Researcher: Which surface does this minibinder cover on its target, a STAS domain-containing protein from Kitasatospora?

Target sequence: MTVSEESRPPALDVSLRPGAGDVVLDAAGDLDQTTGPLLSAAVESVLDTPAVPGKLVVDMSRVAFCDSGGLNALIRAHLRAREAGSELHLLRPTAPVAALLRRTGVDQVLLVGPDPAAAFTQEGMPGFA

Starting binder: MSERDERAIDRLIERVANAGPEEVYEAIREFLPENGIPDDEKAAAIAELWLDDPDPEALRFLLRALAREARR

The predicted pose of the binder on its target:
């Protein structure tokens, strides 16, 4: 039971991926002004350690929605990582999220991977890209 | 990043802090360099970002990165 039994589950889940070589956070759901603090808290928890990882990965493949609040949360996560001596990488943003990153230029602030050849628009989807 | 770029970003942040939508758009548009994507489209997207969720720290770092990319 939570402190408040009326608490609703969040629209975003951010979980540390077990067994990964790099520190990887799996994000799933909606990343927005309301849920952005969940991303921030997860990032803080992995950075608030004596052995700060040199690289922190956020897998965005299950983030279906991202708005301005979500973009700000990603930028702040990047800043927090740099403050700690780490480097934040975004992995596999969905097509609508990737388009938003490009439109705003946020893709130029953040390291978006994997390599361009691994985008979901690669050879497996050539006719409809 | 040049000291000139930093001062321009500082002035932009101050300018947009109390500005309406048209002034926010114009301030960002005036700042953005040409880079093969129309400045109007990117300026509108960044203005929307600010107007929807004002975050001076996030905007400052975005503008710094964009200024750096323009110099390549």
């Amino acid at each position: 039971m939570t402190v408040s039994e009326e608490s609703r589950p969040p629209a975003l889940d951010v979980s540390l991926r077990p067994g990964a070589g790099d520190v990887v956070l799996d994000a799933a759901g909606d990343l927005d002004q309301t849920t952005g603090p969940l991303l921030s808290a997860a990032v803080e928890s992995v950075l608030d350690t004596p052995a700060v990882p040199g690289k922190l990965v956020v897998d965005m493949s299950r983030v279906a929605f991202c708005d301005s609040g979500g973009l700000n949360a990603l930028i702040r996560a990047h800043l927090r990582a740099r403050e700690a001596g780490s480097e934040l990488h975004l992995l596999r943003p969905t097509a609508p999220v990737a388009a938003l990153l490009r439109r705003t230029g946020v893709d130029q602030v953040l390291l978006v991977g994997p390599d361009p050849a691994a985008a979901f628009t690669q050879e497996g989807m050539p006719g409809f890209a | 990043m040049s000291e000139r770029d930093e001062r321009a970003i500082d002035r932009l942040i101050e300018r947009v802090a109390n500005a309406g939508p048209e002034e926010v758009y114009e301030a960002i548009r005036e700042f953005l360099p040409e880079n093969g994507i129309p400045d109007d489209e990117k300026a509108a997207a960044i203005a929307e970002l600010w107007l929807d969720d004002p975050d001076p720290e996030a905007l400052r770092f975005l503008l710094r990165a964009l200024a750096r990319e323009a110099r390549r």

Modeller: A mostly helical patch. Target Leu71, Ile75, Leu79, Val106 and Val109 form a hydrophobic stretch, bordered by polar Ser68, Asn72, Arg76, Thr104 and Gln108. The binder covers it with its third and fourth helices and their connecting loop. All structures here, and all verdicts on stronger, weaker or unchanged binding, are computed rather than measured.

Researcher: Take the starting binder as the parent. What about p.Ile46Leu, p.Asp55Thr and p.Glu57Gln? Ile46 touches target Thr104, while both acids form salt bridges with target Arg76.

Modeller: This mutant is predicted to bind far worse, with no reliable pose. Neutralising both partners of the arginine is a plausible cause, though the swaps aren't tested separately.

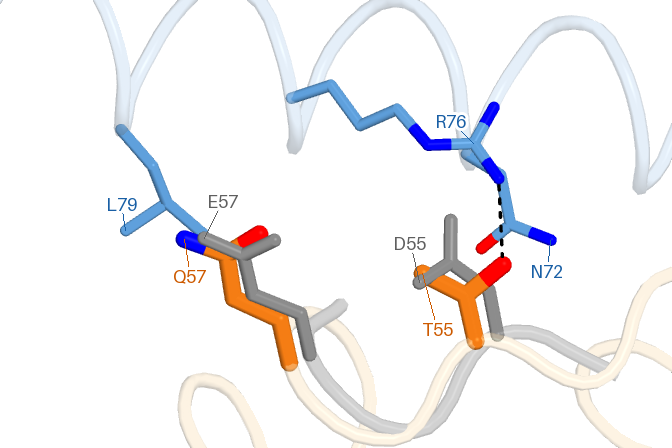
Swaps p.Asp55Thr and p.Glu57Gln near target Asn72, Arg76 and Leu79, with old side chains gray, new ones orange and target residues blue. The close-ups each come from a single predicted structure, whose polar contacts are dashed; only those that persist from model to model count as bonds in the text.

Researcher: And p.Lys42Leu with p.Leu66Val? Lys42, in the third helix, grazes target Arg103, Thr104 and Gln108; Leu66, in the fourth, rests on Gly105 and Gln108.

Modeller: Predicted binding is much worse, and the binder's placement is uncertain. Valine is shorter and less suited to helices, which may matter.

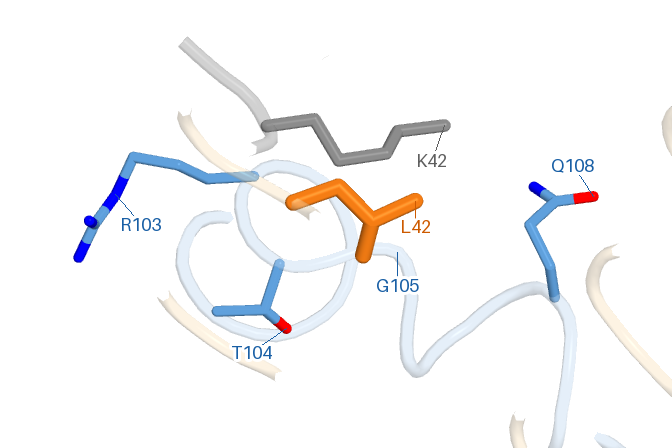
Swap p.Lys42Leu beside target Arg103, Thr104, Gly105 and Gln108.

Researcher: Suppose p.Leu66Val comes with p.Ala45Val and p.Leu62Met. Ala45 lies against target Arg103 and Thr104, and Leu62 against Val106 and Val109.

Modeller: That is also predicted to bind far worse. Val45 hardly reaches its neighbours, Met62 keeps only target Val106, and Val66 has no stable contact. Packing along this edge seems to loosen.

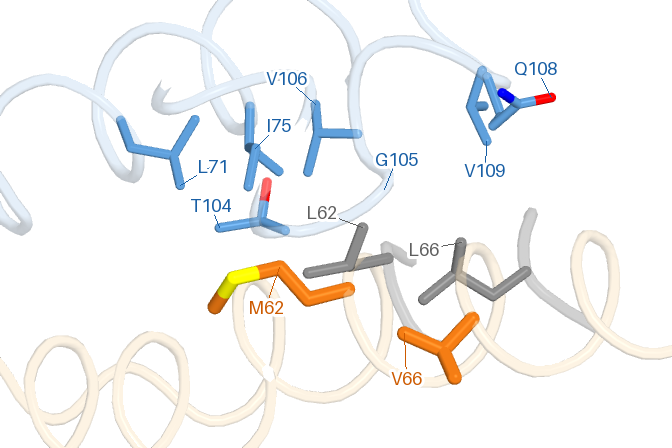
Swaps p.Leu62Met and p.Leu66Val with target residues including Gly105, Val106, Gln108 and Val109.

Researcher: What does p.Leu49Phe do alone? That third-helix leucine sits on target Ser68 and Leu71.

Modeller: The mutant is predicted to bind worse. The ring keeps both contacts and adds target Asn72, so contacts alone don't explain the decline.

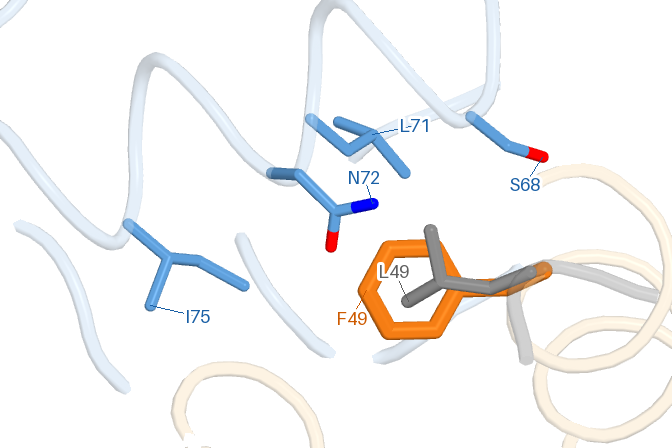
Swap p.Leu49Phe among target Ser68, Leu71, Asn72 and Ile75.

Researcher: How about p.Ala45Tyr and p.Glu48His? Ala45 meets target Arg103 and Thr104; Glu48 only brushes Ser68.

Modeller: Binding is predicted to be far worse, and no dependable pose emerges. Tyrosine may be too bulky where a methyl group already reaches the target.

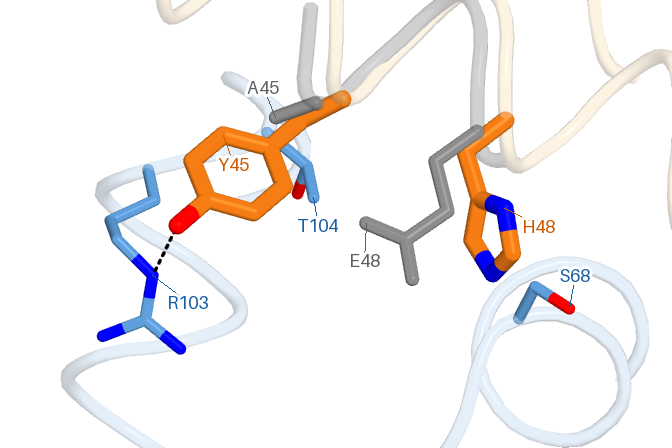
Swaps p.Ala45Tyr and p.Glu48His near target Ser68, Arg103 and Thr104.

Researcher: Consider p.Asp52Glu and p.Phe61Tyr. Asp52 hydrogen-bonds to target Ser68, and Phe61, in the fourth helix, touches Leu79.

Modeller: It is predicted to bind about as well, so the parent stays. Glu52 preserves the serine bond. Tyr61 contacts target Ile75, His78, Leu79 and Val109 and hydrogen-bonds to His78 and Arg82, with no net benefit for the pair.

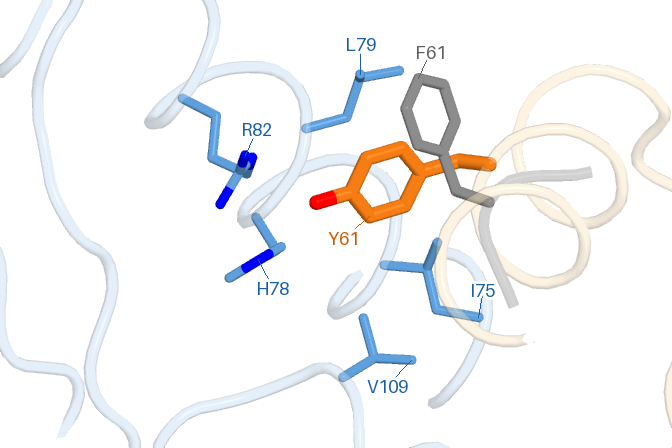
Swap p.Phe61Tyr amid target Ile75, His78, Leu79, Arg82 and Val109.

Researcher: And p.Ala45Thr with p.Ala65Tyr? Ala45 faces target Arg103 and Thr104, while Ala65 rests on Val109.

Modeller: Far worse binding is predicted. Thr45 keeps its contacts and Tyr65 adds a hydrogen bond to target Gln108, but binder Ile46, Leu62 and Leu66 each lose a contact. The larger side chains perhaps prop the helices away.

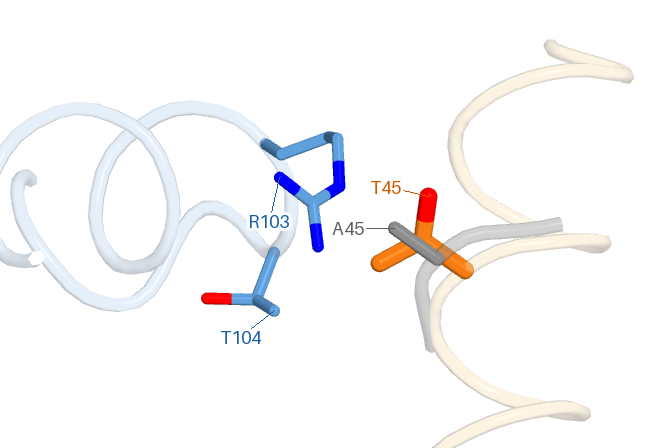
Swap p.Ala45Thr against target Arg103 and Thr104.

Researcher: What about p.Glu69Arg? This fourth-helix glutamate just skims target Gln108.

Modeller: It is predicted to bind better and becomes the parent. Arg69 lies against that glutamine, probably helped by its longer reach; the reversed charge may contribute too.

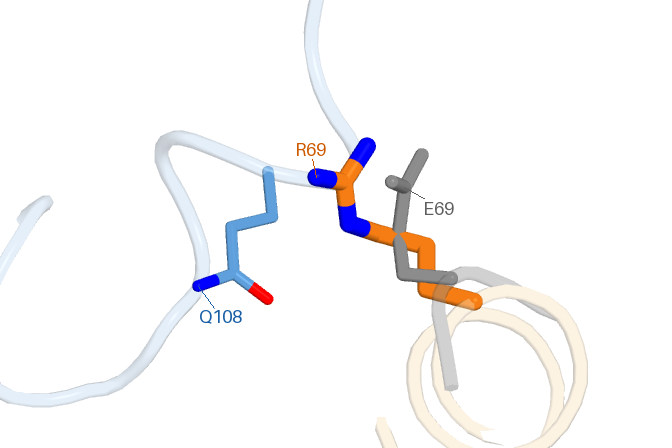
Swap p.Glu69Arg next to target Gln108.

Researcher: Now p.Lys42Leu, p.Asp53Ser and p.Ala58Ser. In this parent, Lys42 touches target Thr104 and Gly105. Asp53, in the loop, contacts Gln33, Ser68 and Gly69 and hydrogen-bonds to Asn72. Ala58 sits on Asn72 and Ile75.

Modeller: Together they are predicted to bind better, and all three carry forward. Leu42 keeps target Thr104, Ser53 hydrogen-bonds to Gln33 and Asn72, and Ser58 retains alanine's contacts. Small polar side chains plausibly suit the asparagine's surroundings, but no single swap can take the credit.

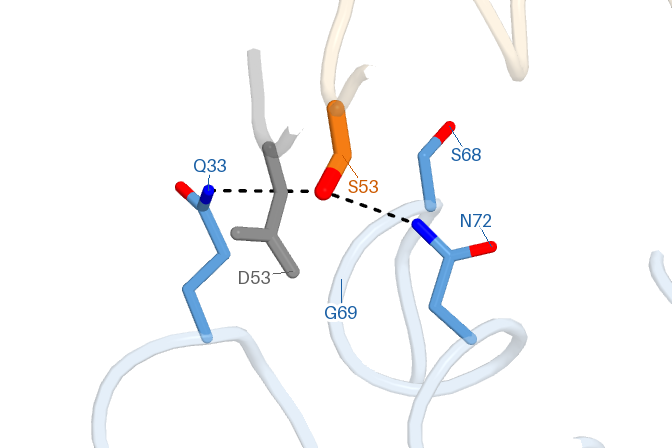
Swap p.Asp53Ser with target Gln33, Ser68, Gly69 and Asn72.

Researcher: What follows from p.Leu42Glu, p.Ile46Phe and p.Arg69Gln? Leu42 touches target Thr104, which Ile46 now only grazes. Arg69 lies along Gln108 and hydrogen-bonds to its backbone.

Modeller: The mutant is predicted to bind much worse. Glu42 and Phe46 make only glancing contact, while Gln69 keeps the hydrogen bond without the packing. Thinner contact at both ends may be responsible.

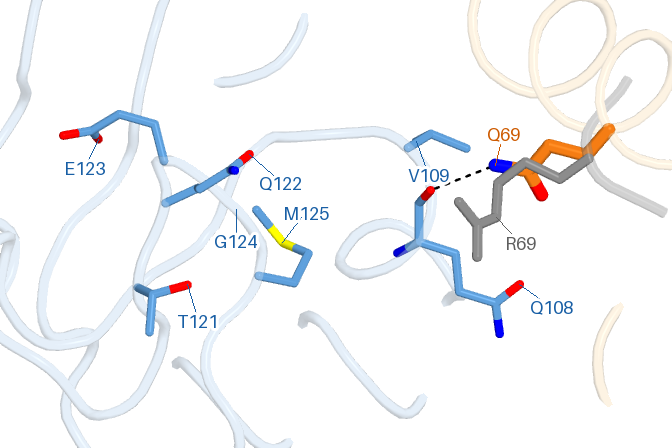
Swap p.Arg69Gln with target Gln108, Val109 and the stretch from Thr121 to Met125.

Researcher: Take p.Leu49Phe with p.Asp52Gln. Leu49 contacts target Ser68 and Leu71, and Asp52 hydrogen-bonds to Ser68.

Modeller: Predicted binding is far worse. The binder shifts: Phe49 meets target Leu71, Asn72 and Ile75, Gln52 touches Gln33, and both leave Ser68. That serine may help hold the binder in register.

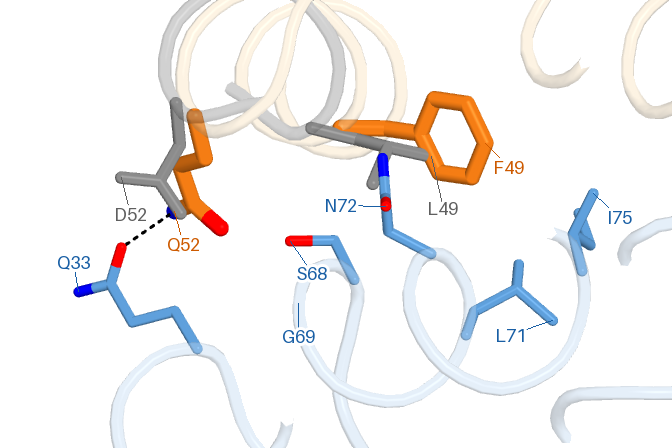
Swaps p.Leu49Phe and p.Asp52Gln near target Gln33, Ser68, Leu71 and Asn72, with the old binder laid onto the new pose.

Researcher: And those two swaps plus p.Phe61Tyr? Here Phe61 contacts target Ile75, His78, Leu79, Val109 and Leu110.

Modeller: This too is predicted to bind far worse than the parent. The pose is different, with Phe49 on target Arg76 and Leu79, Gln52 bonding to Asn72 and Arg76, and Tyr61 to His78. These bonds apparently can't replace the original fit.

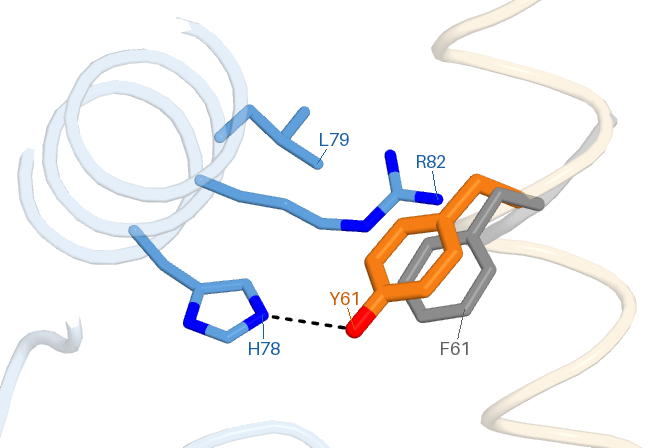
Swap p.Phe61Tyr by target His78, Leu79 and Arg82, with the old binder superimposed on the new pose.

Researcher: What if p.Phe61Tyr accompanies p.Ala65Lys, whose alanine touches target Val109?

Modeller: Much worse binding is predicted. Tyr61 hydrogen-bonds to target His78 and Arg82 but loses Ile75 and Leu110, while Lys65 stays on Val109. Since tyrosine was tolerated in one earlier mutant, a long, charged lysine on this hydrophobic spot is a suspect.

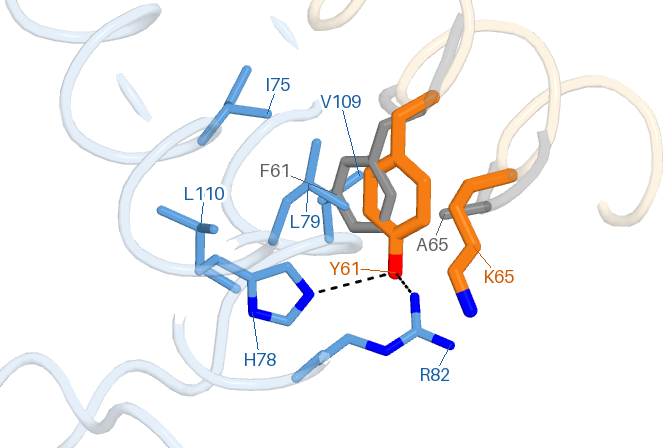
Swaps p.Phe61Tyr and p.Ala65Lys with target Ile75, His78, Leu79, Arg82, Val109 and Leu110.

Researcher: How about p.Ser58Phe, p.Phe61Trp and p.Leu66Ile? Ser58 meets target Asn72 and Ile75, Phe61 covers the patch around Leu79, and Leu66 touches Gly105, Gln108 and Val109.

Modeller: The mutant is predicted to bind far worse and has no trustworthy pose. Two enlarged side chains on one helix face could overcrowd target Ile75.

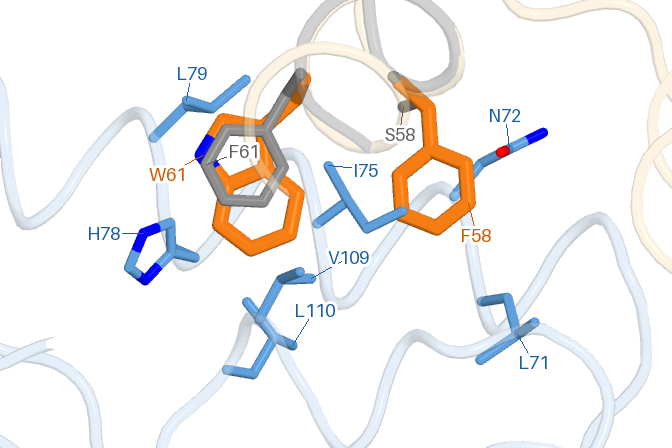
Swaps p.Ser58Phe and p.Phe61Trp near target Asn72, Ile75, His78 and Leu79, with the mutant laid onto the parent's pose.

Researcher: And p.Leu62Gln alone, where leucine contacts target Val106 and Val109?

Modeller: It is predicted to bind far worse. Gln62 trades both valines for a hydrogen bond to the backbone of target Thr104, and binder Phe61 loses target Leu110. This site appears to need hydrophobic packing.

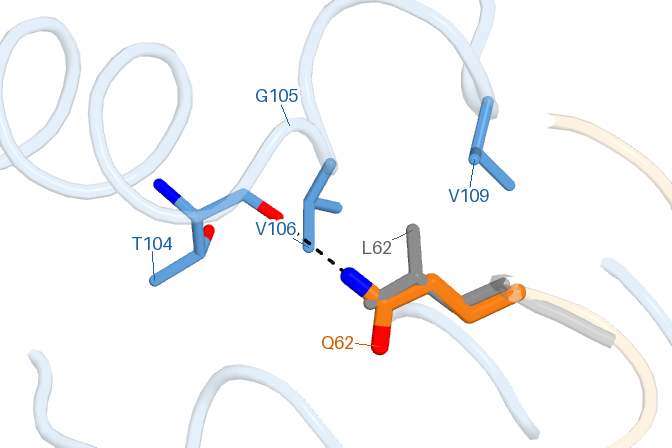
Swap p.Leu62Gln beside target Thr104, Gly105, Val106 and Val109.

Researcher: What about p.Ala45Gly with p.Leu49Phe? Ala45 touches target Arg103 and Thr104; Leu49 touches Ser68 and Leu71.

Modeller: This pair is predicted to bind better and is kept. Gly45 makes little contact, while Phe49 spreads over target Ser68, Leu71, Asn72 and Ile75, with a backbone hydrogen bond to Ser68. Binder Ser58 gains a hydrogen bond to target Asn72. Glycine, one turn away, may let the ring settle, although the parent has also changed since p.Leu49Phe was tried alone.

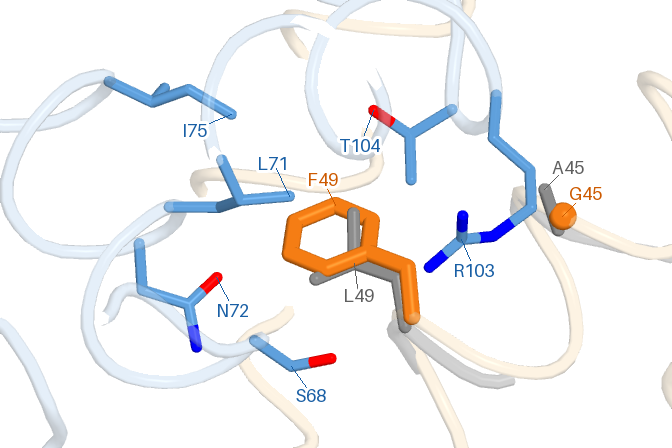
Swaps p.Ala45Gly and p.Leu49Phe with target Ser68, Leu71, Asn72, Ile75, Arg103 and Thr104.

Researcher: Which design is best overall?

Modeller: That one, carrying p.Lys42Leu, p.Ala45Gly, p.Leu49Phe, p.Asp53Ser, p.Ala58Ser and p.Glu69Arg. It is predicted to bind far better than the start, with a confidently modelled interface.

Final binder: MSERDERAIDRLIERVANAGPEEVYEAIREFLPENGIPDDELAAGIAEFWLDSPDPESLRFLLRALARRARR

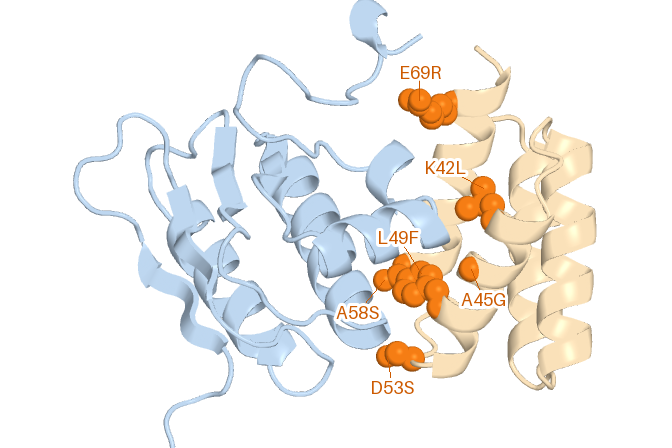
The final complex, with the target pale blue, the binder pale orange and side chains that differ from the start as orange spheres.

Researcher: So what does this target want from a binder?

Modeller: The predictions favor a hydrophobic centre: binder Phe61 over target Ile75 and Leu79, Leu62 on the two valines, Leu66 alongside, and Phe49 when accompanied by Gly45. Around it, they favor an acid at binder position 52 for target Ser68, serines at 53 and 58 for Asn72, acids at 55 and 57 for Arg76, and arginine at 69 for Gln108. They disfavor a polar residue at 62 and, judging from combined swaps, bulk at 45, 58 or 65 and β-branching at 66. Extra hydrogen bonds that come at the cost of close packing are best avoided.